Designing an antibody Fv against a DUF4326 domain-containing protein

The target was a DUF4326 domain-containing protein from Actinomycetes.

Target sequence (residues written without a prefix): MPQRIQRKRTKGWRMPEGAIYVGRPTIFGNPFVIGAIADRRYFGIVQQIEVAGPAHAVELYRDWLTNPHSSFITGFARMHPTLIIDKLRGRDLACWCPLSSPCHADVLLEVANS

Starting Fv (heavy chain H: and light chain L:, each numbered sequentially): VH: QVQLVQSGAEVKKPGSSVKVSCKASGYTFTDYYMHWVRQAPGQGLEWIGYIDLYDGDTEYNQKFKDKATITADESTNTAYMELSSLRSEDTAVYYCARAFYVLDYWGQGTLVTVSS VL: DIQMTQSPSTLSASVGDRVTITCSASSSVLDLHWYQQKPGKAPKLLIYTDSSLASGVPARFSGSGSGTEFTLTISSLQPDDFATYYCHQGYDEPQTFGQGTKVEVK

Structure prediction before any mutation:
Amino acid sequence: MPQRIQRKRTKGWRMPEGAIYVGRPTIFGNPFVIGAIADRRYFGIVQQIEVAGPAHAVELYRDWLTNPHSSFITGFARMHPTLIIDKLRGRDLACWCPLSSPCHADVLLEVANS
Amino acid sequence: QVQLVQSGAEVKKPGSSVKVSCKASGYTFTDYYMHWVRQAPGQGLEWIGYIDLYDGDTEYNQKFKDKATITADESTNTAYMELSSLRSEDTAVYYCARAFYVLDYWGQGTLVTVSS
Amino acid sequence: DIQMTQSPSTLSASVGDRVTITCSASSSVLDLHWYQQKPGKAPKLLIYTDSSLASGVPARFSGSGSGTEFTLTISSLQPDDFATYYCHQGYDEPQTFGQGTKVEVK
């Protein structure tokens, strides 16, 4: 079963063989940064939404990535689900987030292994 | 319109330093990374490093870790790269380029010439 | 470090020709990007993430490949396409570019 892994800064820590780092600055990074402003186009108006915390950042990522009608403006092309499957299926996914915290890697695991 | 405008050409003596600027406009500066890439005359492209403009975190190609220092000033939407202890082999065009994961917009380049 | 090797290094072609440039990585890369550079100008993004066309790039450009072998194709070369082309991997640090392929007038 593919799992989420916490990447660590401790001396001696190494990425497990076959795992993929999915944080920034990779293509899989979450563009919704905690404490920053997310822009949303709604009926010709740009709304500004503050990213309040880890769960909120993940919720916005899920909408942006999986909703073909998502109105969020990130400046990046949305990844098609087939790209996520092709590159990530069956792979453990690493990010800096503690395993007890919501992480966009959970969304990627769901899409890649669905 | 995304625009990256770099400082002008520099002629320097060996052993000196130079600071190249890259002023960004047309987008939210702190949403992206700023990368620096060099190209020696007649040569290919060589990645120097980046700064995450949100938190100031930097990463360097090990080759340039003691040569280049990348900084930014959010209040002026300007990234900087300082090159120290210049040598003739540091003669190159230096580019800034914006990225989230791919270098989608590039500055016009800054020629740095080091000659004795 | 992942070394990126382009083939050919130089290619002579005529307007209308189909042009194929390859990029080989010394180990598997997750995604690959292509840039065009004209003399005296900055590089310009053509293709990102293996095969996606950047905004404003003509449809005669296409990218394909995965793993260690990637291809940039120009289906019918135009006068504006005489330039040097670079492949780029940005996943593994240090980020690396191919040595370039110069496409010049036959």
């Amino acid at each position: 079963m593919p799992q989420r892994i916490q990447r660590k800064r401790t001396k001696g820590w190494r990425m497990p063989e076959g795992a993929i780092y999915v944080g920034r600055p990779t293509i899989f990074g979450n563009p919704f940064v905690i404490g920053a402003i997310a822009d949303r186009r709604y009926f010709g108006i740009v709304q500004q939404i503050e990213v309040a915390g880890p769960a909120h950042a993940v919720e916005l990522y899920r909408d942006w990535l999986t909703n073909p009608h998502s109105s969020f403006i990130t400046g990046f092309a949305r990844m098609h689900p087939t790209l996520i499957i092709d590159k990530l299926r069956g792979r453990d996914l690493a990010c800096w987030c503690p395993l007890s915290s919501p992480c966009h890697a959970d969304v990627l695991l769901e899409v890649a292994n669905s | 319109q995304v625009q990256l405008v770099q400082s002008g050409a520099e002629v320097k003596k060996p052993g000196s330093s130079v600071k190249v600027s890259c002023k960004a406009s047309g987008y939210t500066f702190t949403d992206y990374y700023m990368h620096w890439v060099r190209q020696a005359p007649g040569q290919g492209l060589e990645w120097i490093g980046y700064i995450d403009l949100y938190d100031g975190d930097t990463e360097y190609n090990q080759k340039f870790k003691d040569k280049a220092t990348i900084t930014a000033d959010e209040s002026t939407n300007t990234a900087y790269m300082e090159l120290s202890s210049l040598r003739s082999e540091d003669t190159a065009v230096y580019y800034c380029a914006r990225a989230f994961y791919v270098l989608d917009y590039w500055g016009q380049g800054t020629l740095v010439t080091v000659s004795s | 470090d992942i070394q990126m090797t382009q083939s050919p290094s130089t290619l002579s072609a005529s307007v209308g020709d189909r042009v194929t440039i390859t990029c080989s990585a010394s180990s598997s890369v997750l995604d690959l990007h292509w840039y065009q550079q004209k003399p005296g100008k900055a590089p310009k993004l053509l293709i990102y993430t293996d095969s996606s066309l950047a905004s404003g790039v003509p449809a005669r450009f296409s990218g394909s490949g995965s793993g260690t072998e990637f291809t940039l194709t120009i289906s019918s070369l135009q006068p504006d396409d005489f330039a040097t082309y670079y492949c780029h991997q940005g996943y593994d640090e240090p980020q690396t570019f191919g040595q370039g392929t110069k496409v010049e007038v036959k």

Every structure and binding outcome described here was predicted by computer rather than measured.

Variant 1. The mutations were H:F100I/L:T49F, and the predicted hold on the target was far looser than the starting design's. H:F100, in CDR-H3, had rested against P31 and F76, while L:T49, in CDR-L2, had met I27 and L83. The variant could not be placed reliably on the target. Losing a ring at one site or adding bulk at the other could explain this, so the starting sequence remained the working design.

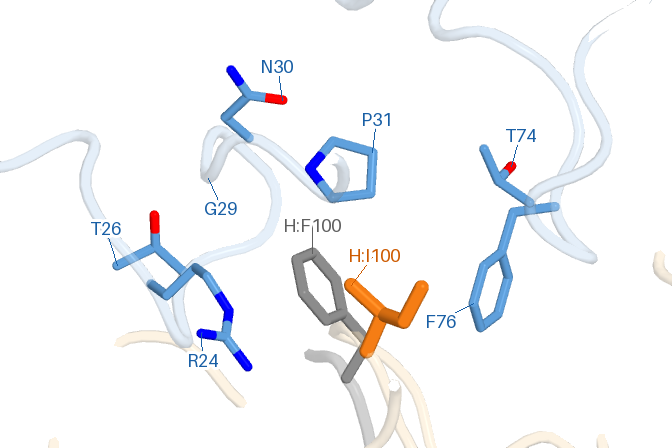
H:F100I near P31 and F76, with the old side chain in gray, the new one in orange and target residues in blue. Throughout, dashed lines are the polar contacts of just the one model drawn; the text counts only contacts that most of the models share.

Variant 2. For H:Y33F/H:Y101P, the computed outcome against the working design was a gain. In CDR-H1, H:F33 kept the tyrosine's contacts with R24 and P25 without its hydroxyl. H:P101 retained I27 and F76 and added T26, although H:Y32 lost F76 and L:T49 lost I27 and L83. Proline restricts the backbone and may have steadied CDR-H3, but either mutation could have supplied the gain. Both were carried forward.

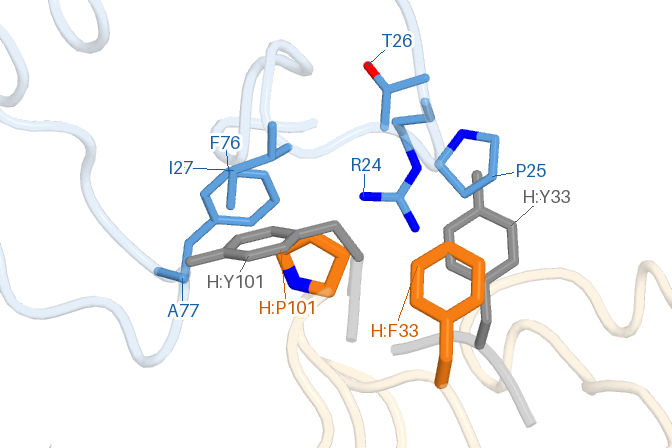
H:Y33F/H:Y101P with R24, P25, T26, I27 and F76.

Variant 3. Against the working design, H:D31A/H:F33Y was predicted to give a poorer binder. Neither residue at H:31 made lasting contact with the target, and the restored tyrosine met R24 and P25 just as phenylalanine had. The contacts did not explain the loss, and the pair was dropped.

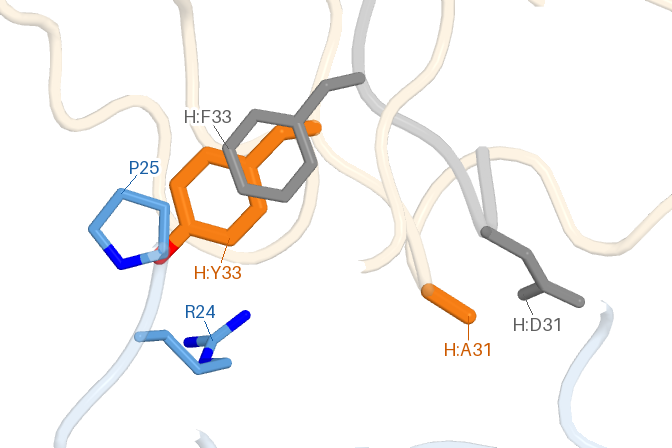
H:D31A/H:F33Y with R24 and P25.

Variant 4. H:Y54K/H:V102A was strongly favorable for predicted binding. In CDR-H2, H:Y54 had touched only V33, whereas the long, flexible lysine lay along R24, V33 and A36 and hydrogen-bonded to the backbone of I37. Shortening H:V102 gave up its contact with A77. Elsewhere, H:F100 exchanged P31 for A77, H:F33 reached F76, and H:D31 came near the like-charged D39. The lysine's reach was a plausible cause, though the alanine may have helped CDR-H3 settle. This became the working design.

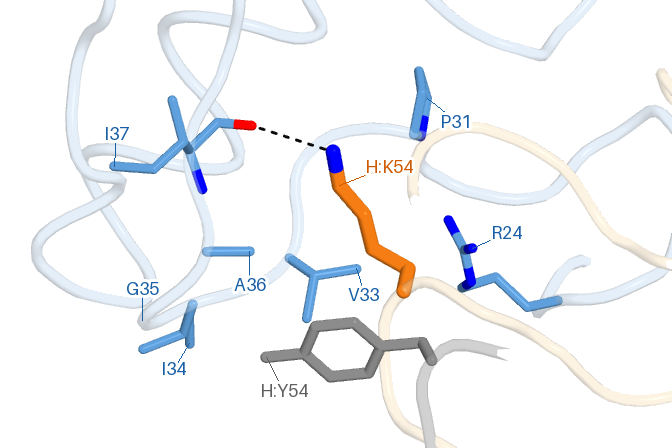
H:Y54K with R24, V33, A36 and I37.

Variant 5. In the model, L:D31Y/L:Y91T appeared to leave the Fv much worse at binding. L:D31, in CDR-L1, had touched I27, and L:Y91, in CDR-L3, had lain against T26 and F28 while hydrogen-bonding to the backbone of Y21. No dependable binding position emerged. Threonine was probably too short to replace the tyrosine, and the new ring at L:31 may have crowded the target. Neither was kept.

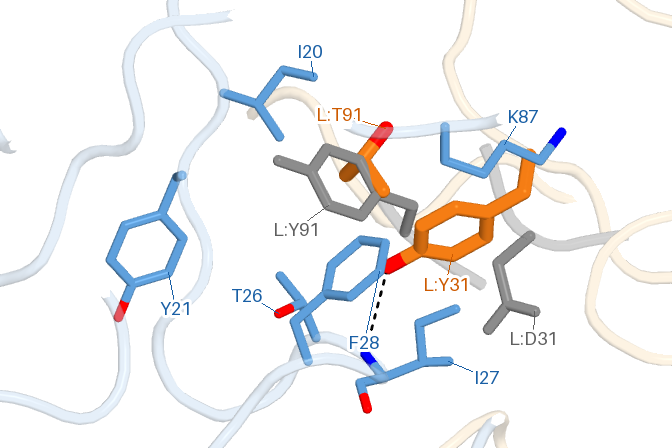
L:D31Y/L:Y91T with Y21, T26, I27 and F28.

Variant 6. The mutations were H:T28V/H:F33Y, and the modelled hold was looser than the working design's. H:T28 had only grazed D39, and valine made no lasting contact. H:Y33 kept R24, P25 and F76 and even added a hydrogen bond to R24. A new hydrogen bond need not pay for taking a hydroxyl out of water, which may have been the problem here. The pair was discarded.

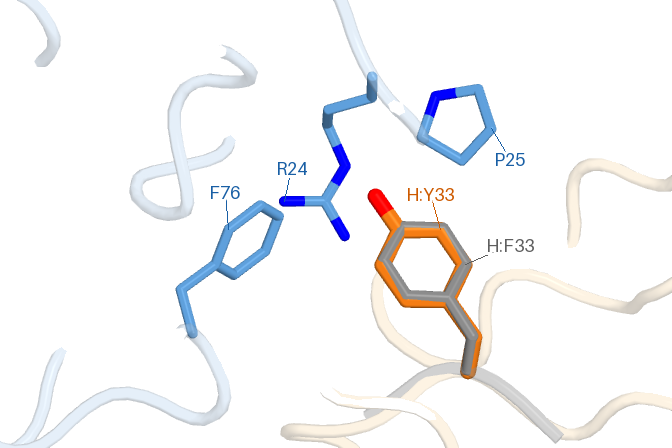
H:F33Y with R24, P25 and F76.

Variant 7. For H:D52T, the predicted outcome against the working design was a large loss. H:D52, in CDR-H2, had formed a salt bridge with R24, which neutral threonine cannot do, and the variant's placement became uncertain. As the only mutation, it offered direct evidence that this aspartate mattered, most likely through its charge. The aspartate stayed.

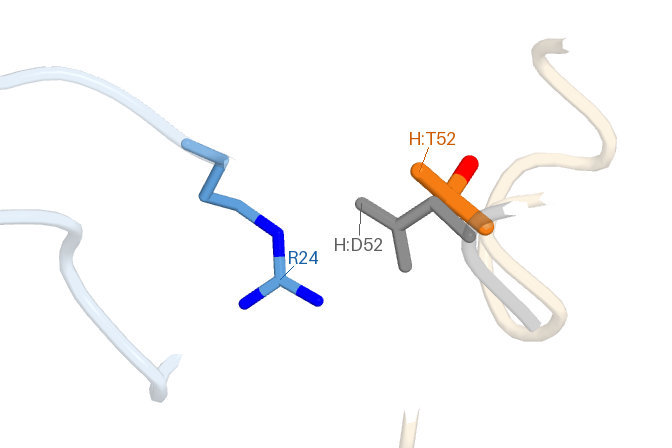
H:D52T beside R24, with the variant laid onto the earlier design's pose.

Variant 8. Against the working design, L:Y91H/L:E93L was expected to give a much poorer binder. Histidine preserved the hydrogen bond to the Y21 backbone and the contacts with T26 and F28. Leucine lost the faint contact L:E93 had made with P25, and H:K54 lost its hydrogen bond to I37. These modest changes did not readily explain so large a drop, though a smaller, more polar ring may have suited F28 less well. Both were rejected.

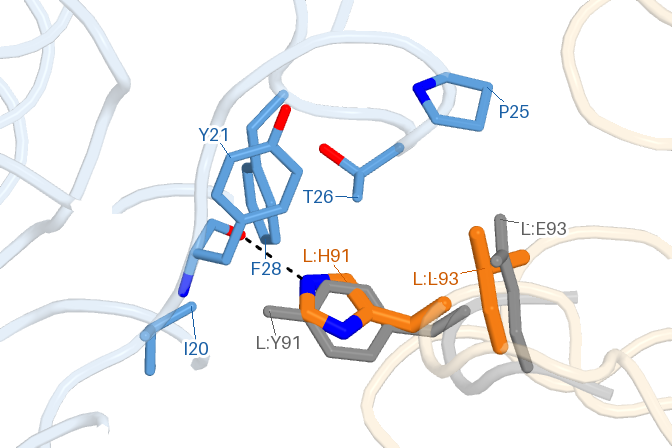
L:Y91H/L:E93L with Y21, P25, T26 and F28.

Variant 9. H:Y50L was favorable for predicted binding. This CDR-H2 position sat against P25 both before and after, so the gain belonged to the leucine although its contact partner was unchanged. A smaller, wholly nonpolar side chain may have fitted the proline ring more comfortably. The mutation joined the working design.

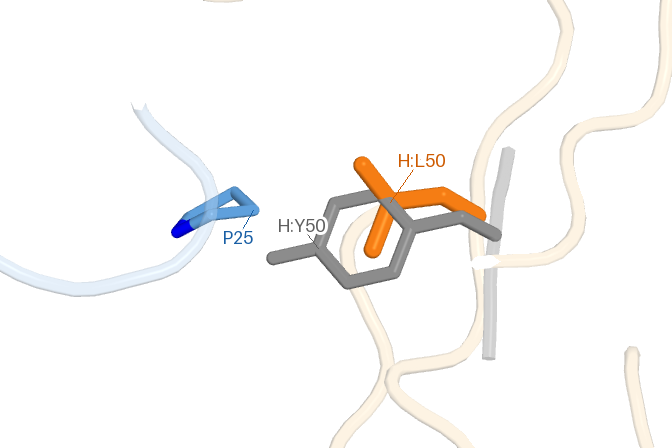
H:Y50L beside P25.

Variant 10. In the model, H:D31G/H:F33Y appeared to make the Fv far worse at binding. H:D31 had brushed I73 and G75, and glycine brushed F76 instead. H:Y33 kept the phenylalanine's partners, but H:K54 lost A36 and H:P101 lost F76. Glycine may have loosened CDR-H1, or the hydroxyl may have disturbed the fit around F76. The working design was retained.

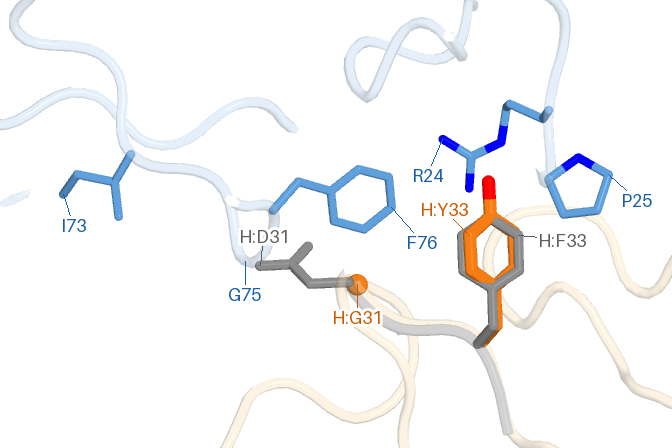
H:D31G/H:F33Y with R24, P25, I73, G75 and F76.

Variant 11. The mutations were H:K54V/L:L30D, and the computed hold was far looser. H:K54 had spanned R24, V33 and A36, while L:L30, in CDR-L1, had leaned on I20 and hydrogen-bonded to K87 through its own backbone. The variant found no convincing position on the target. Valine lacks lysine's reach, and aspartate would put a charge beside nonpolar I20, so either could have been responsible. Neither was adopted.

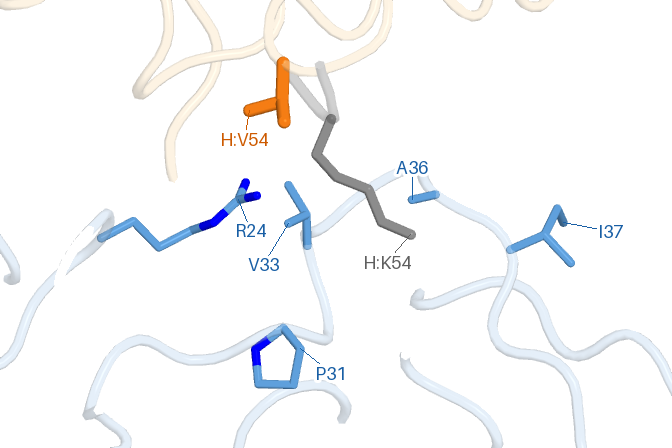
H:K54V with R24, V33 and A36.

Variant 12. For H:P101A/L:Y91H, the modelled outcome against the working design was a large loss. Proline had pressed against I27 and F76, but alanine scarcely reached I27. Histidine kept Y21, T26 and F28 but lacked the tyrosine's contact with I20. H:K54 also lost R24, and H:F100 lost a backbone hydrogen bond with A77. Both smaller residues seemed to cover less nonpolar surface, and both were dropped.

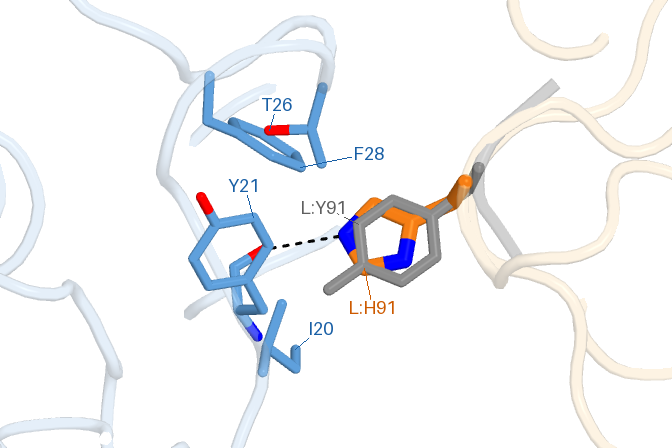
L:Y91H with I20, Y21, T26 and F28.

Variant 13. Against the working design, H:Y32S/H:K54M was predicted to give a poorer binder. Serine gave up the contact H:Y32 had made with G75. Methionine, although long and flexible like lysine, kept V33 but not R24 or A36. Length alone therefore seemed insufficient at H:54, though the serine could also have caused the loss. The pair was set aside.

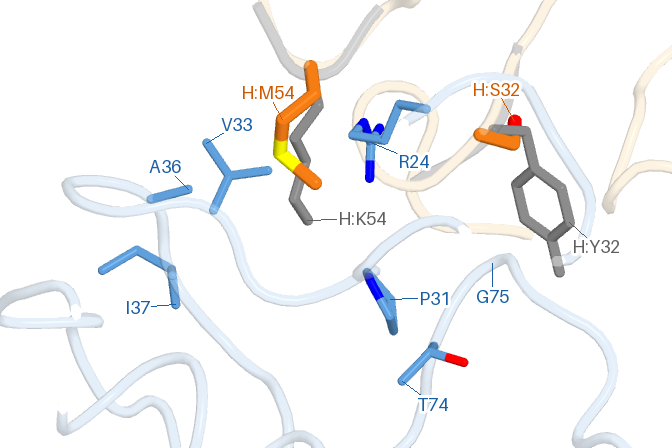
H:Y32S/H:K54M with R24, V33, A36 and G75.

Variant 14. H:F33L/L:T49P was strongly unfavorable for predicted binding. H:F33 had bridged R24, P25 and F76, and L:T49 had touched L83 in a target helix. The variant could not be positioned with confidence. Leucine may have been unable to replace the flat ring, or proline may have distorted CDR-L2. The working design was unchanged.

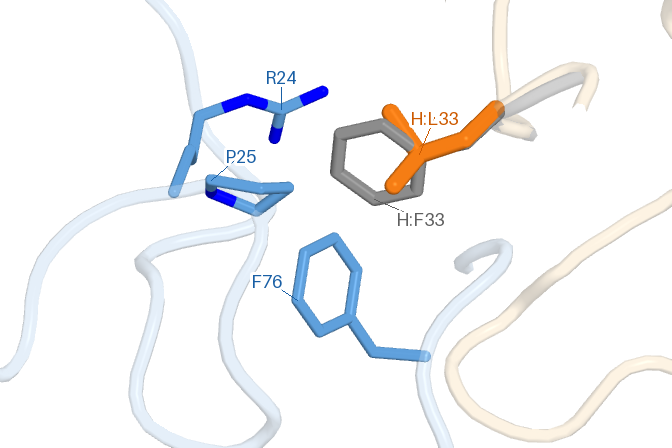
H:F33L with R24, P25 and F76, the variant laid onto the earlier design's pose.

Variant 15. In the model, H:F33Y/H:F100L appeared to leave the Fv worse at binding. Tyrosine again kept R24, P25 and F76. H:L100 preserved both the side-chain contact and the backbone hydrogen bond with A77, but lost F76, as did H:P101. This suggested that F76 was better served by an aromatic neighbor at H:100, although the tyrosine might have shared the blame. Neither was carried forward.

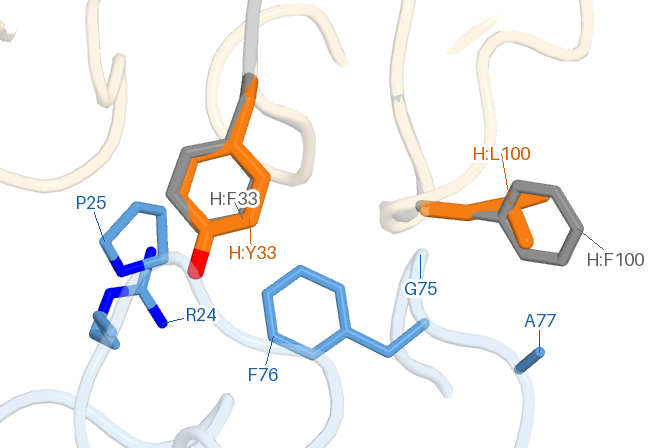
H:F33Y/H:F100L with R24, P25, F76 and A77.

Variant 16. The mutations were L:Y48L/L:Y91V, and the expected hold was far looser. The framework residue L:Y48 had only skimmed A77, whereas L:Y91 had covered I20, T26 and F28 and bonded to the Y21 backbone. No reliable complex resulted. Valine, short and unable to hydrogen-bond through its side chain, was the likelier cause, though it was not tested alone. Both tyrosines stayed.

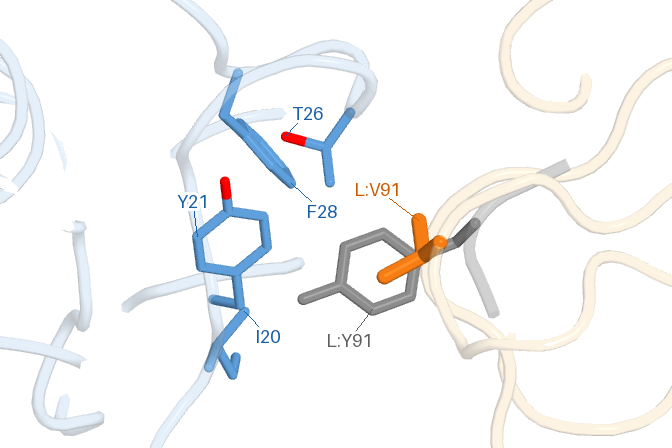
L:Y91V with I20, Y21, T26 and F28.

Variant 17. For H:D52E, the predicted outcome against the working design was a loss. Glutamate kept the salt bridge and also lay against R24. H:K54 gained a hydrogen bond to the P31 backbone but lost R24, and H:P101 lost F76. The extra methylene probably shifted the surrounding fit. Together with the larger loss for threonine, this suggested that both charge and length mattered, and aspartate was retained.

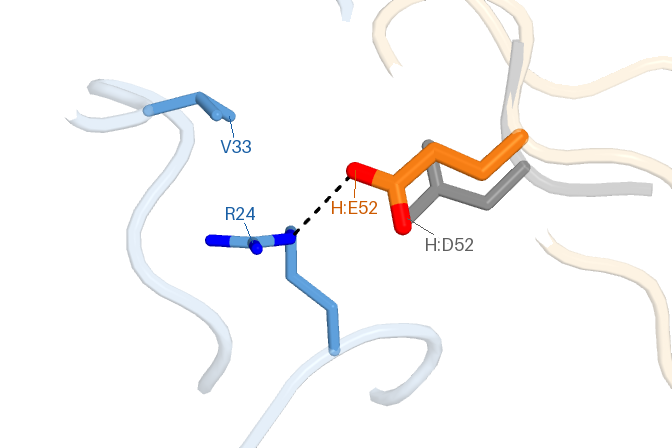
H:D52E with R24 and V33.

Variant 18. Against the working design, H:F33W/L:D31E was computed to give a much poorer binder. Tryptophan kept R24, P25 and F76, and glutamate kept I27 while adding a hydrogen bond to its backbone. However, H:K54 lost R24 and A36, and H:P101 lost F76. One or both larger side chains may have pushed neighboring loops away from the target. The pair was rejected.

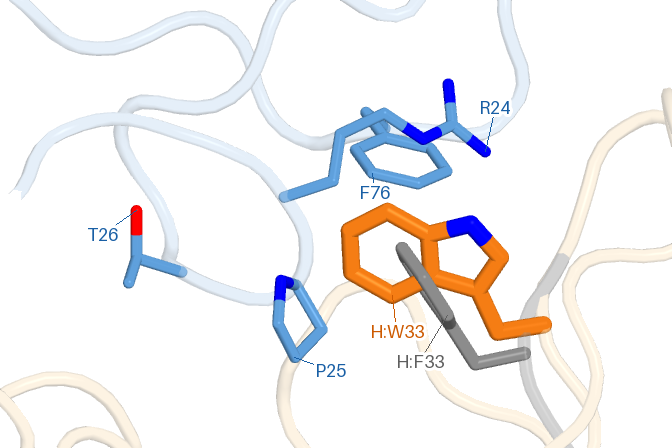
H:F33W with R24, P25 and F76.

The best design overall was variant 9, which carried H:Y33F/H:Y50L/H:Y54K/H:Y101P/H:V102A. It was predicted to bind far better than the starting Fv, with a confidently modelled interface.

Final sequence: VH: QVQLVQSGAEVKKPGSSVKVSCKASGYTFTDYFMHWVRQAPGQGLEWIGLIDLKDGDTEYNQKFKDKATITADESTNTAYMELSSLRSEDTAVYYCARAFPALDYWGQGTLVTVSS VL: DIQMTQSPSTLSASVGDRVTITCSASSSVLDLHWYQQKPGKAPKLLIYTDSSLASGVPARFSGSGSGTEFTLTISSLQPDDFATYYCHQGYDEPQTFGQGTKVEVK

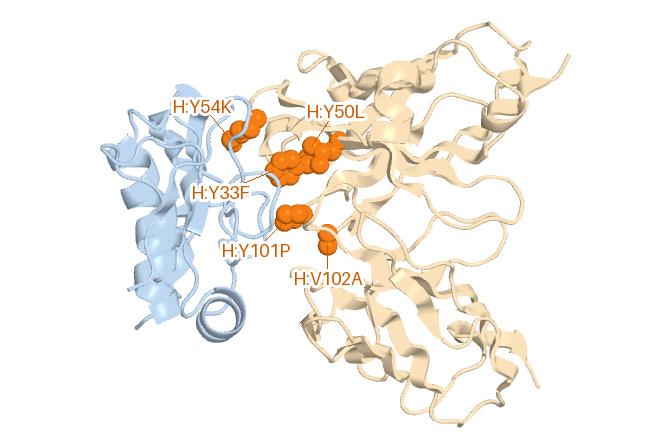
The whole final complex, with the target in pale blue, the Fv in pale orange and side chains differing from the start as orange spheres.

The predictions favored a close, largely nonpolar fit around the target's R24 to F28 loop and F76, supported by salt bridges. The clearest preferences, from single mutations, were for a short acidic side chain at H:52 facing R24 and for leucine over tyrosine at H:50 against P25.

The paired mutations, less conclusively, favored phenylalanine at H:33 across R24, P25 and F76, phenylalanine at H:100 against F76 and A77, and proline at H:101 against I27 and F76. They also favored lysine at H:54, reaching V33 and A36, and tyrosine at L:91, covering I20, T26 and F28 while bonding to the Y21 backbone. Nonpolar L:L30 beside I20 and small L:T49 beside L83 were worth keeping on the same evidence. The salt bridge from L:D50 to K87 was present at the start and end but was never tested.

The predictions argued against removing or lengthening the acid at H:52, shrinking the rings at H:100 and L:91, and putting tyrosine, tryptophan or leucine at H:33. They also cautioned against trusting an added hydrogen bond, since several variants gained one and were still expected to bind less well.